Student: The target is a CBS domain-containing protein from Streptosporangiaceae, possibly just one domain of it: MQVKDVMGTVAIAVRQNASFAELVATMRRFKVGAVAVIDADRRPVGVVSEDDLLLKEIGDHRHGAALLQSRKRREEQHKAAGAFAGQIMTSPAITVTAGTPVREAARLMHAHRIKQLPVIDAMTGKIVGTVHQGDLLKIFQ

The starting design is a 64-residue minibinder: MITIEEDEEDGLLIIYFYPDGNPDDAKGYAFINLEKLAELSGSEEEFEKRIEKAIEKFKKEAEE

Co-folded model of the target and the binder:
Amino acid sequence: MQVKDVMGTVAIAVRQNASFAELVATMRRFKVGAVAVIDADRRPVGVVSEDDLLLKEIGDHRHGAALLQSRKRREEQHKAAGAFAGQIMTSPAITVTAGTPVREAARLMHAHRIKQLPVIDAMTGKIVGTVHQGDLLKIFQ
Amino acid sequence: MITIEEDEEDGLLIIYFYPDGNPDDAKGYAFINLEKLAELSGSEEEFEKRIEKAIEKFKKEAEE
Repeated sequence: MQVKDVMGTVAIAVRQNASFAELVATMRRFKVGAVAVIDADRRPVGVVSEDDLLLKEIGDHRHGAALLQSRKRREEQHKAAGAFAGQIMTSPAITVTAGTPVREAARLMHAHRIKQLPVIDAMTGKIVGTVHQGDLLKIFQ
Repeated sequence: MITIEEDEEDGLLIIYFYPDGNPDDAKGYAFINLEKLAELSGSEEEFEKRIEKAIEKFKKEAEE
């Protein structure tokens, strides 16, 4: 049983420059607890989870808000929160391929305490899917 | 706004999301694995219908 046998048909990702608000919207829209972060060549560089977003939100409450009072110039470019996926993400990405045995994918999730792995093309490193912990559990049903 | 591209080399249908409406700055992506979808479909007609349904779903969600 390989990752390709259990992985979903759809993978959801964002770029490093996706804002905090875009990350929240993406997770809610697609009902996922984590999203892959990819570079311009579609190679995974990290993962953002709901936990990563929560930790960043707590940290931002103490951040130098007073210095942002006169944010008139490029303020549209400096959205609230001021953080992007590339700054929030857990990196580097732990990845697998479509041919990876399901047991190995499960081992990686356990060892790294993660619930999602980007699936990449072994030749190019480009994302071709994702496998979630719940996908692996469907084998036992 | 979304755009759609087929990557025949990797067997993917790629849906790009532009929340700011800027065509040079895609922020979100959905990747549909066409080989996996074809395995789950019983016919070419069913496969094509599933793709059309997925595209319509993502278009609707991008408008929200």

How does it sit?

Tutor: None of these binders has been made or assayed, so every structure and outcome is a prediction. The binder's third strand pairs with the target, K27, Y29, F31 and N33 forming backbone hydrogen bonds to target R15, A13, A11 and T9 respectively. Binder F17 and F58 rest against target F30, while binder D7 and D10 form salt bridges with target R42. This design is our first baseline.

Student: What do the binder mutations F31Y+E61W do?

Tutor: The variant ranks worse. Y31 keeps the strand's contacts, while W61, in the second helix, trades a backbone hydrogen bond with target R29 for wider packing. The added hydroxyl may suit nonpolar target I38 and I127 poorly, but either mutation could be responsible.

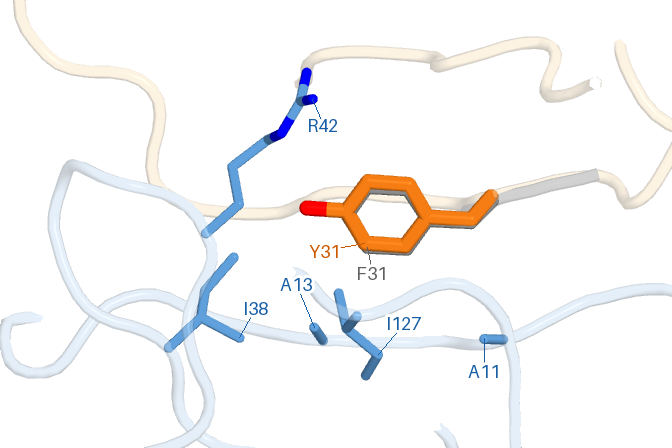
F31Y beside target A11, A13, I38, R42 and I127, with the old side chain gray, the new one orange and target residues blue. Dashes in these pictures mark polar contacts in a single prediction; only those that persist from model to model count as bonds in the text.

Student: And E64D?

Tutor: The ranking hardly moves. Either acid at the binder's end only grazes target R29.

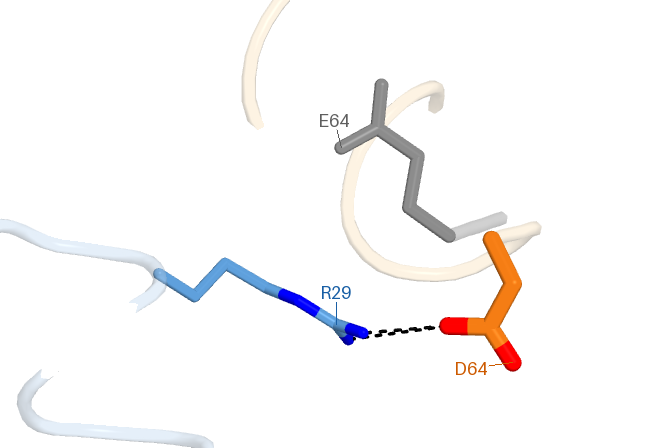
E64D with target R29.

Student: What about Y29W+L40Y?

Tutor: It is inferior by the score. W29 keeps tyrosine's contacts, and Y40, in the first helix, meets target T9 and hydrogen-bonds to the backbone of target M7. However, binder K27 loses its backbone bond to target R15, so weakened strand pairing may outweigh the gains.

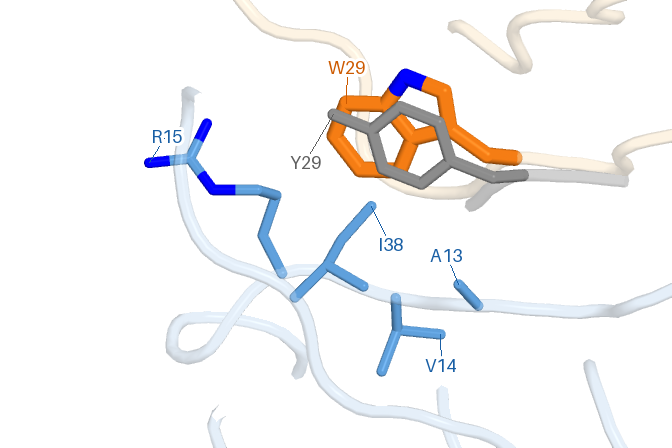
Y29W with target A13, V14, R15 and I38.

Student: How does E61D fare?

Tutor: The predicted effect is about neutral. The shorter acid preserves both the backbone hydrogen bond and the packing with target R29.

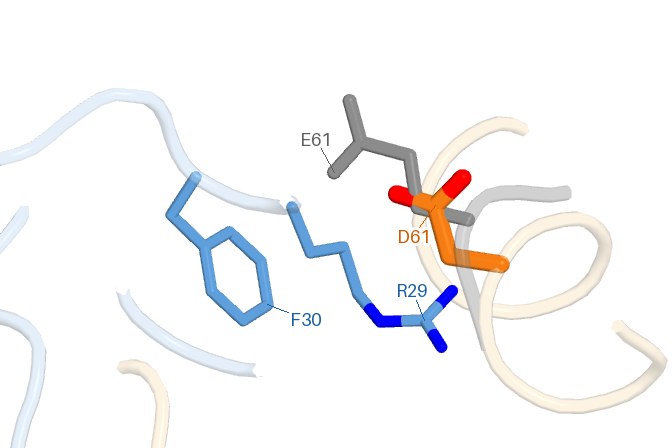
E61D with target R29 and F30.

Student: And A54L?

Tutor: Predicted affinity rises, making this the baseline. Neither residue steadily touches the target here, so contacts don't explain it. Leucine might help the second helix settle within the binder.

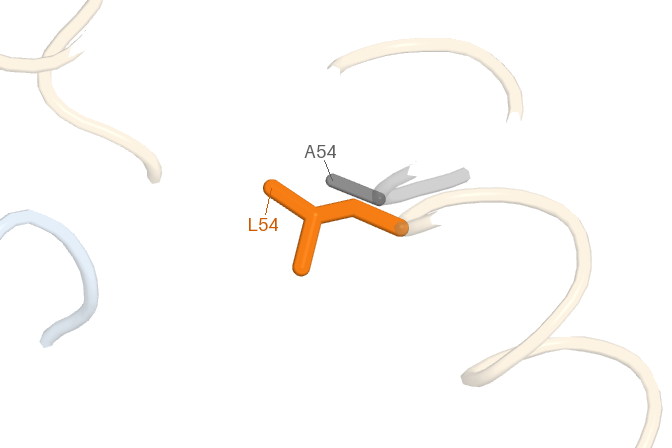
A54L, with no target residue near enough to draw.

Student: What does D25G+E61W do?

Tutor: It ranks about level with the baseline. W61 adds contact with target F30, but the loop glycine gives up a hydrogen bond to target N17, and binder D10 loses its salt bridge. Gains and losses may cancel, and neither mutation is kept.

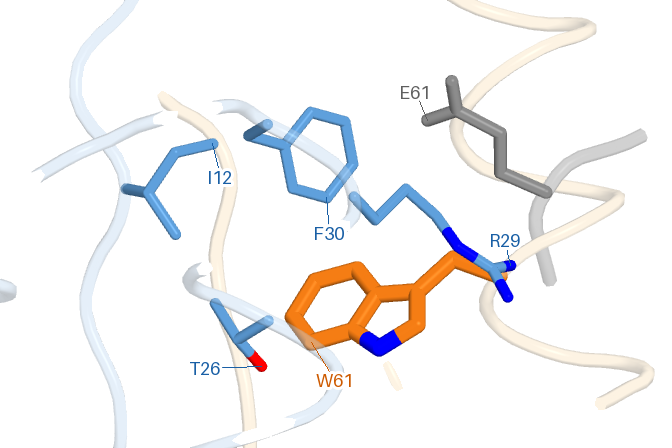
E61W with target I12, T26, R29 and F30.

Student: And F31R+K36L?

Tutor: Predicted affinity falls sharply, and the binder has no reliable placement. In the baseline, F31 nestles among target A11, I38, R42 and I127, while K36 hydrogen-bonds to the backbone of target K4 and D5. Arginine brings charge to a largely nonpolar site, and leucine cannot replace lysine's side-chain bonds. Either could be costly.

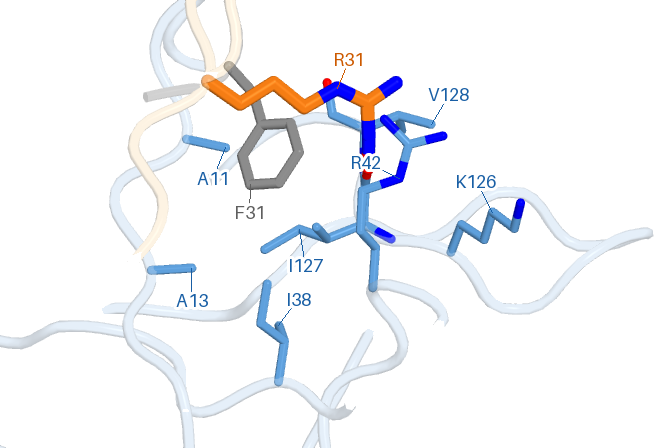
F31R with target A11, I38, R42, I127 and their neighbors.

Student: What happens with G28V+E61V?

Tutor: This variant is superior by the score and becomes the baseline. Where glycine only skims the target, V28 reaches target F30 from the third strand. V61 also meets that ring while staying against target R29. A fuller nonpolar enclosure of the ring plausibly helps, though neither valine can be credited alone.

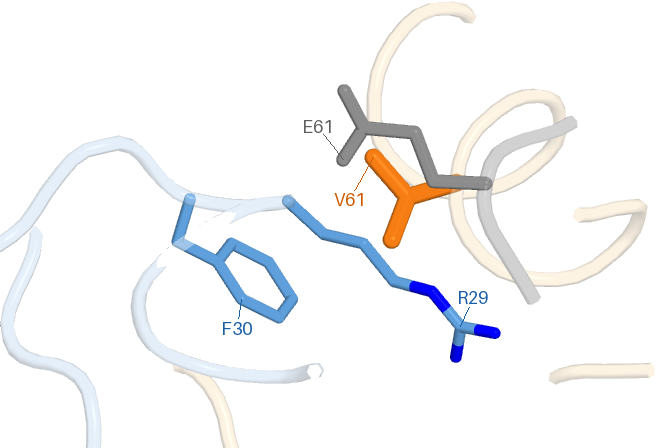
E61V with target R29 and F30.

Student: And N33L?

Tutor: The predicted effect is strongly negative, leaving the binding arrangement uncertain. In the baseline, N33 pairs with target T9 and also hydrogen-bonds to the backbone of target V128. Leucine has no polar side-chain group, which suggests that asparagine's amide anchors this end of the strand.

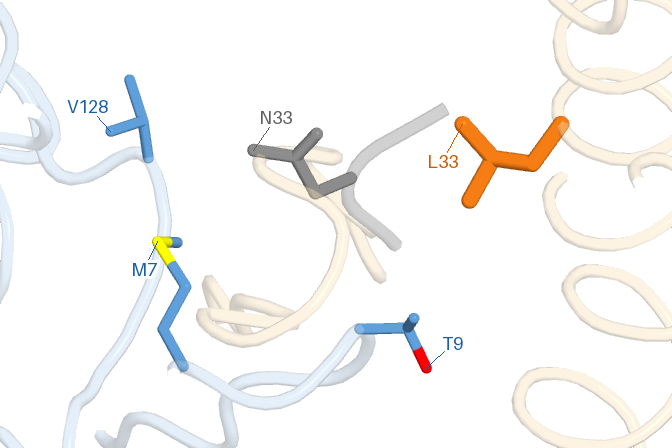
N33L laid onto the earlier design's pose, with target M7, T9 and V128.

Student: What about K27L?

Tutor: It ranks better and is carried forward. The backbone bond to target R15 stays, while packing shifts from target N17 and A18 to target R15 and A18. Leucine may lie along arginine's hydrocarbon stem more comfortably than another positive residue can.

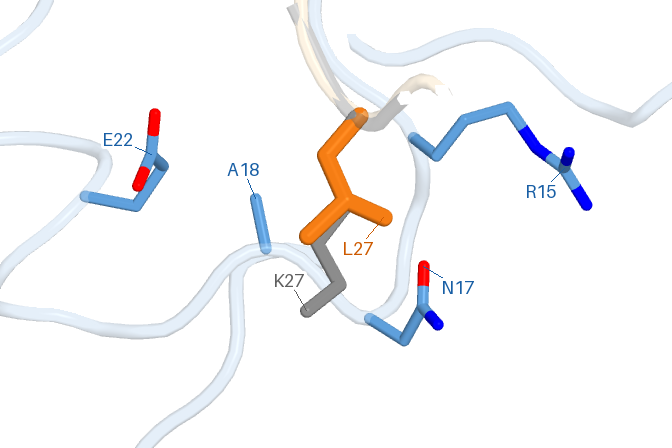
K27L with target R15, N17, A18 and E22.

Student: How does F17I do?

Tutor: Predicted affinity falls. This second-strand position still touches target F30, but binder F58 loses contact with target V10. The larger aromatic ring probably supports this cluster better.

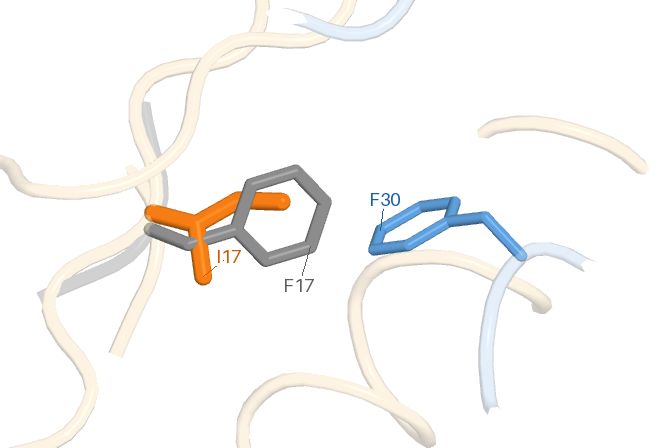
F17I with target F30.

Student: And K57E+F58L?

Tutor: That pair ranks worse. Position 57 has no steady target contact either way, while L58 keeps target F30 but loses target V10. Shorter reach is a plausible cause, although the charge reversal could also affect the binder's helix.

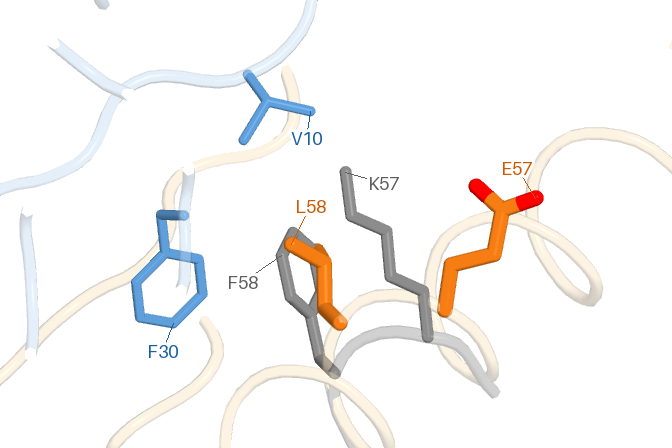
K57E+F58L with target V10 and F30.

Student: What does D10F+L54V give?

Tutor: A negative predicted effect. In the loop, F10 removes a like-charge pairing with target D121 and adds contact with target T124. But L54 reaches target V10 in this baseline, and valine does not. That loss may dominate, though the mutations aren't separated.

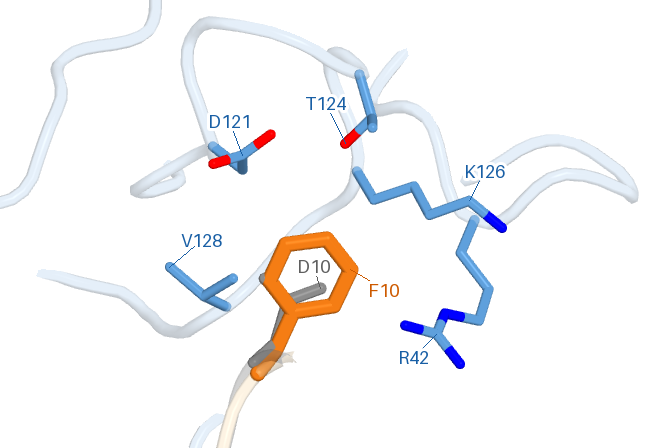
D10F with target R42, D121, T124, K126 and V128.

Student: And Y16L+Y29R?

Tutor: By the score, it is inferior. Neither residue at 16 steadily contacts the target. Binder R29 keeps the backbone bond to target A13, but loses tyrosine's packing against target R15 and I38 and puts positive charge beside that arginine. Both changes at position 29 could hurt.

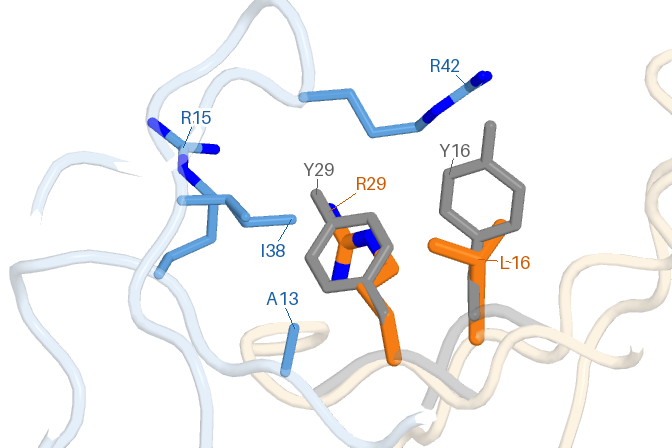
Y16L+Y29R with target A13, R15, I38 and R42.

Student: What about I32L+E64K?

Tutor: The variant ranks worse. Position 32 only brushes target T9 and V10 either way, while K64 loses the backbone hydrogen bond that E64 makes with target R29 in this baseline. Lysine may be unwelcome near arginine, or leucine may suit the strand less well.

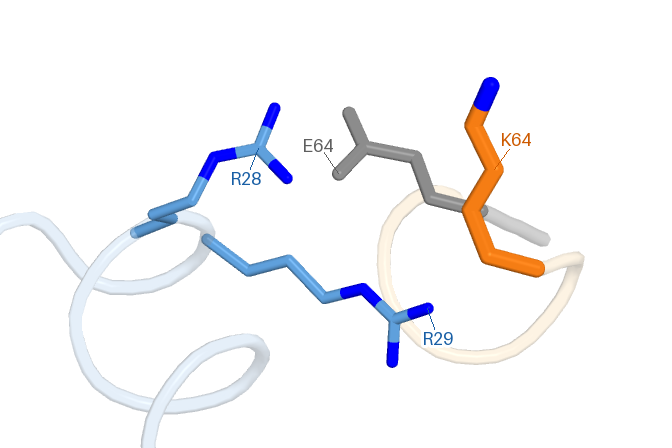
E64K with target R28 and R29.

Student: And D10L+Y29F?

Tutor: The predicted effect is positive, and both mutations join the baseline. L10 removes the negative charge near target D121, keeps contact with it and target V128, and adds target K126. F29 retains tyrosine's contacts. Relieved repulsion and extra packing are plausible reasons, but the hydroxyl's removal may contribute too.

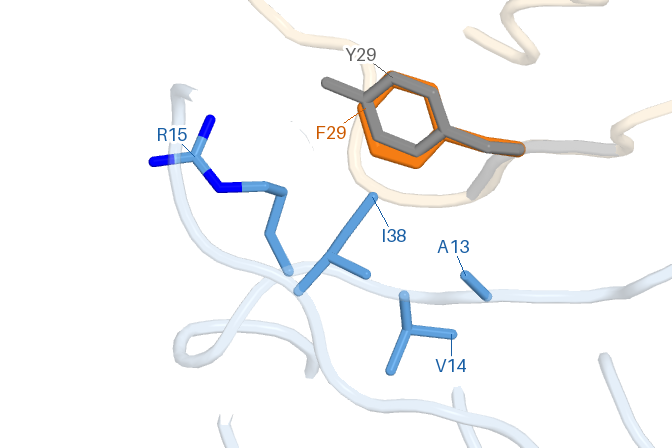
Y29F with target A13, V14, R15 and I38.

Student: How does L40M+A62V fare?

Tutor: It ranks far worse. Like the residues they replace, M40 scarcely reaches target T9 and V62 has no steady target contact. Elsewhere, binder L27, L37 and L54 lose their packing against target R15, T9 and V10 respectively. The helices may shift, but the mutated residues' own contacts don't explain the drop.

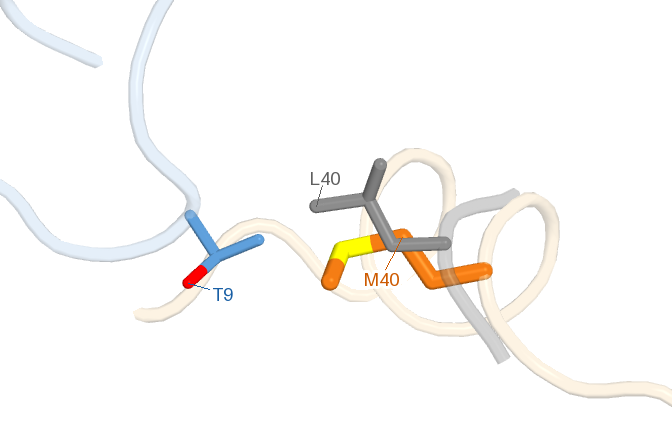
L40M with target T9.

Student: Which design is best overall?

Tutor: The one carrying D10L+K27L+G28V+Y29F+A54L+E61V, which ranks far better than the start and has a confidently predicted interface. Its sequence is: MITIEEDEELGLLIIYFYPDGNPDDALVFAFINLEKLAELSGSEEEFEKRIEKLIEKFKKVAEE

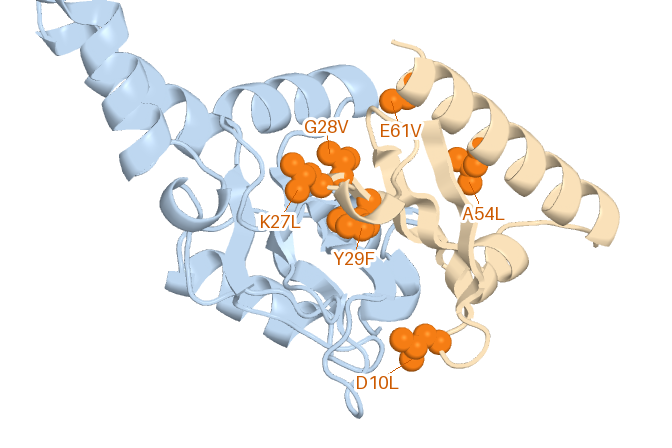
The final complex, with the target pale blue, the binder pale orange and side chains that differ from the start as orange spheres.

Student: So what does this target want from a binder?

Tutor: The predictions favor a strand paired with target T9, A11, A13 and R15, carrying leucine at binder position 27, phenylalanine or tyrosine at 29, phenylalanine at 31 and asparagine at 33. They favor nonpolar cover for target F30 and V10, supplied by binder F17, V28, L54, F58 and V61. The best design also places leucine near target D121, and retains binder D7's salt bridge to target R42 and binder K36's bonds to the target backbone.

They disfavor replacing the amide at binder position 33 with leucine, or the ring at 17 with isoleucine. Less certainly, since these mutations come in pairs, they disfavor arginine at 29 or 31, smaller side chains at 54 or 58, and helix changes that loosen packing elsewhere.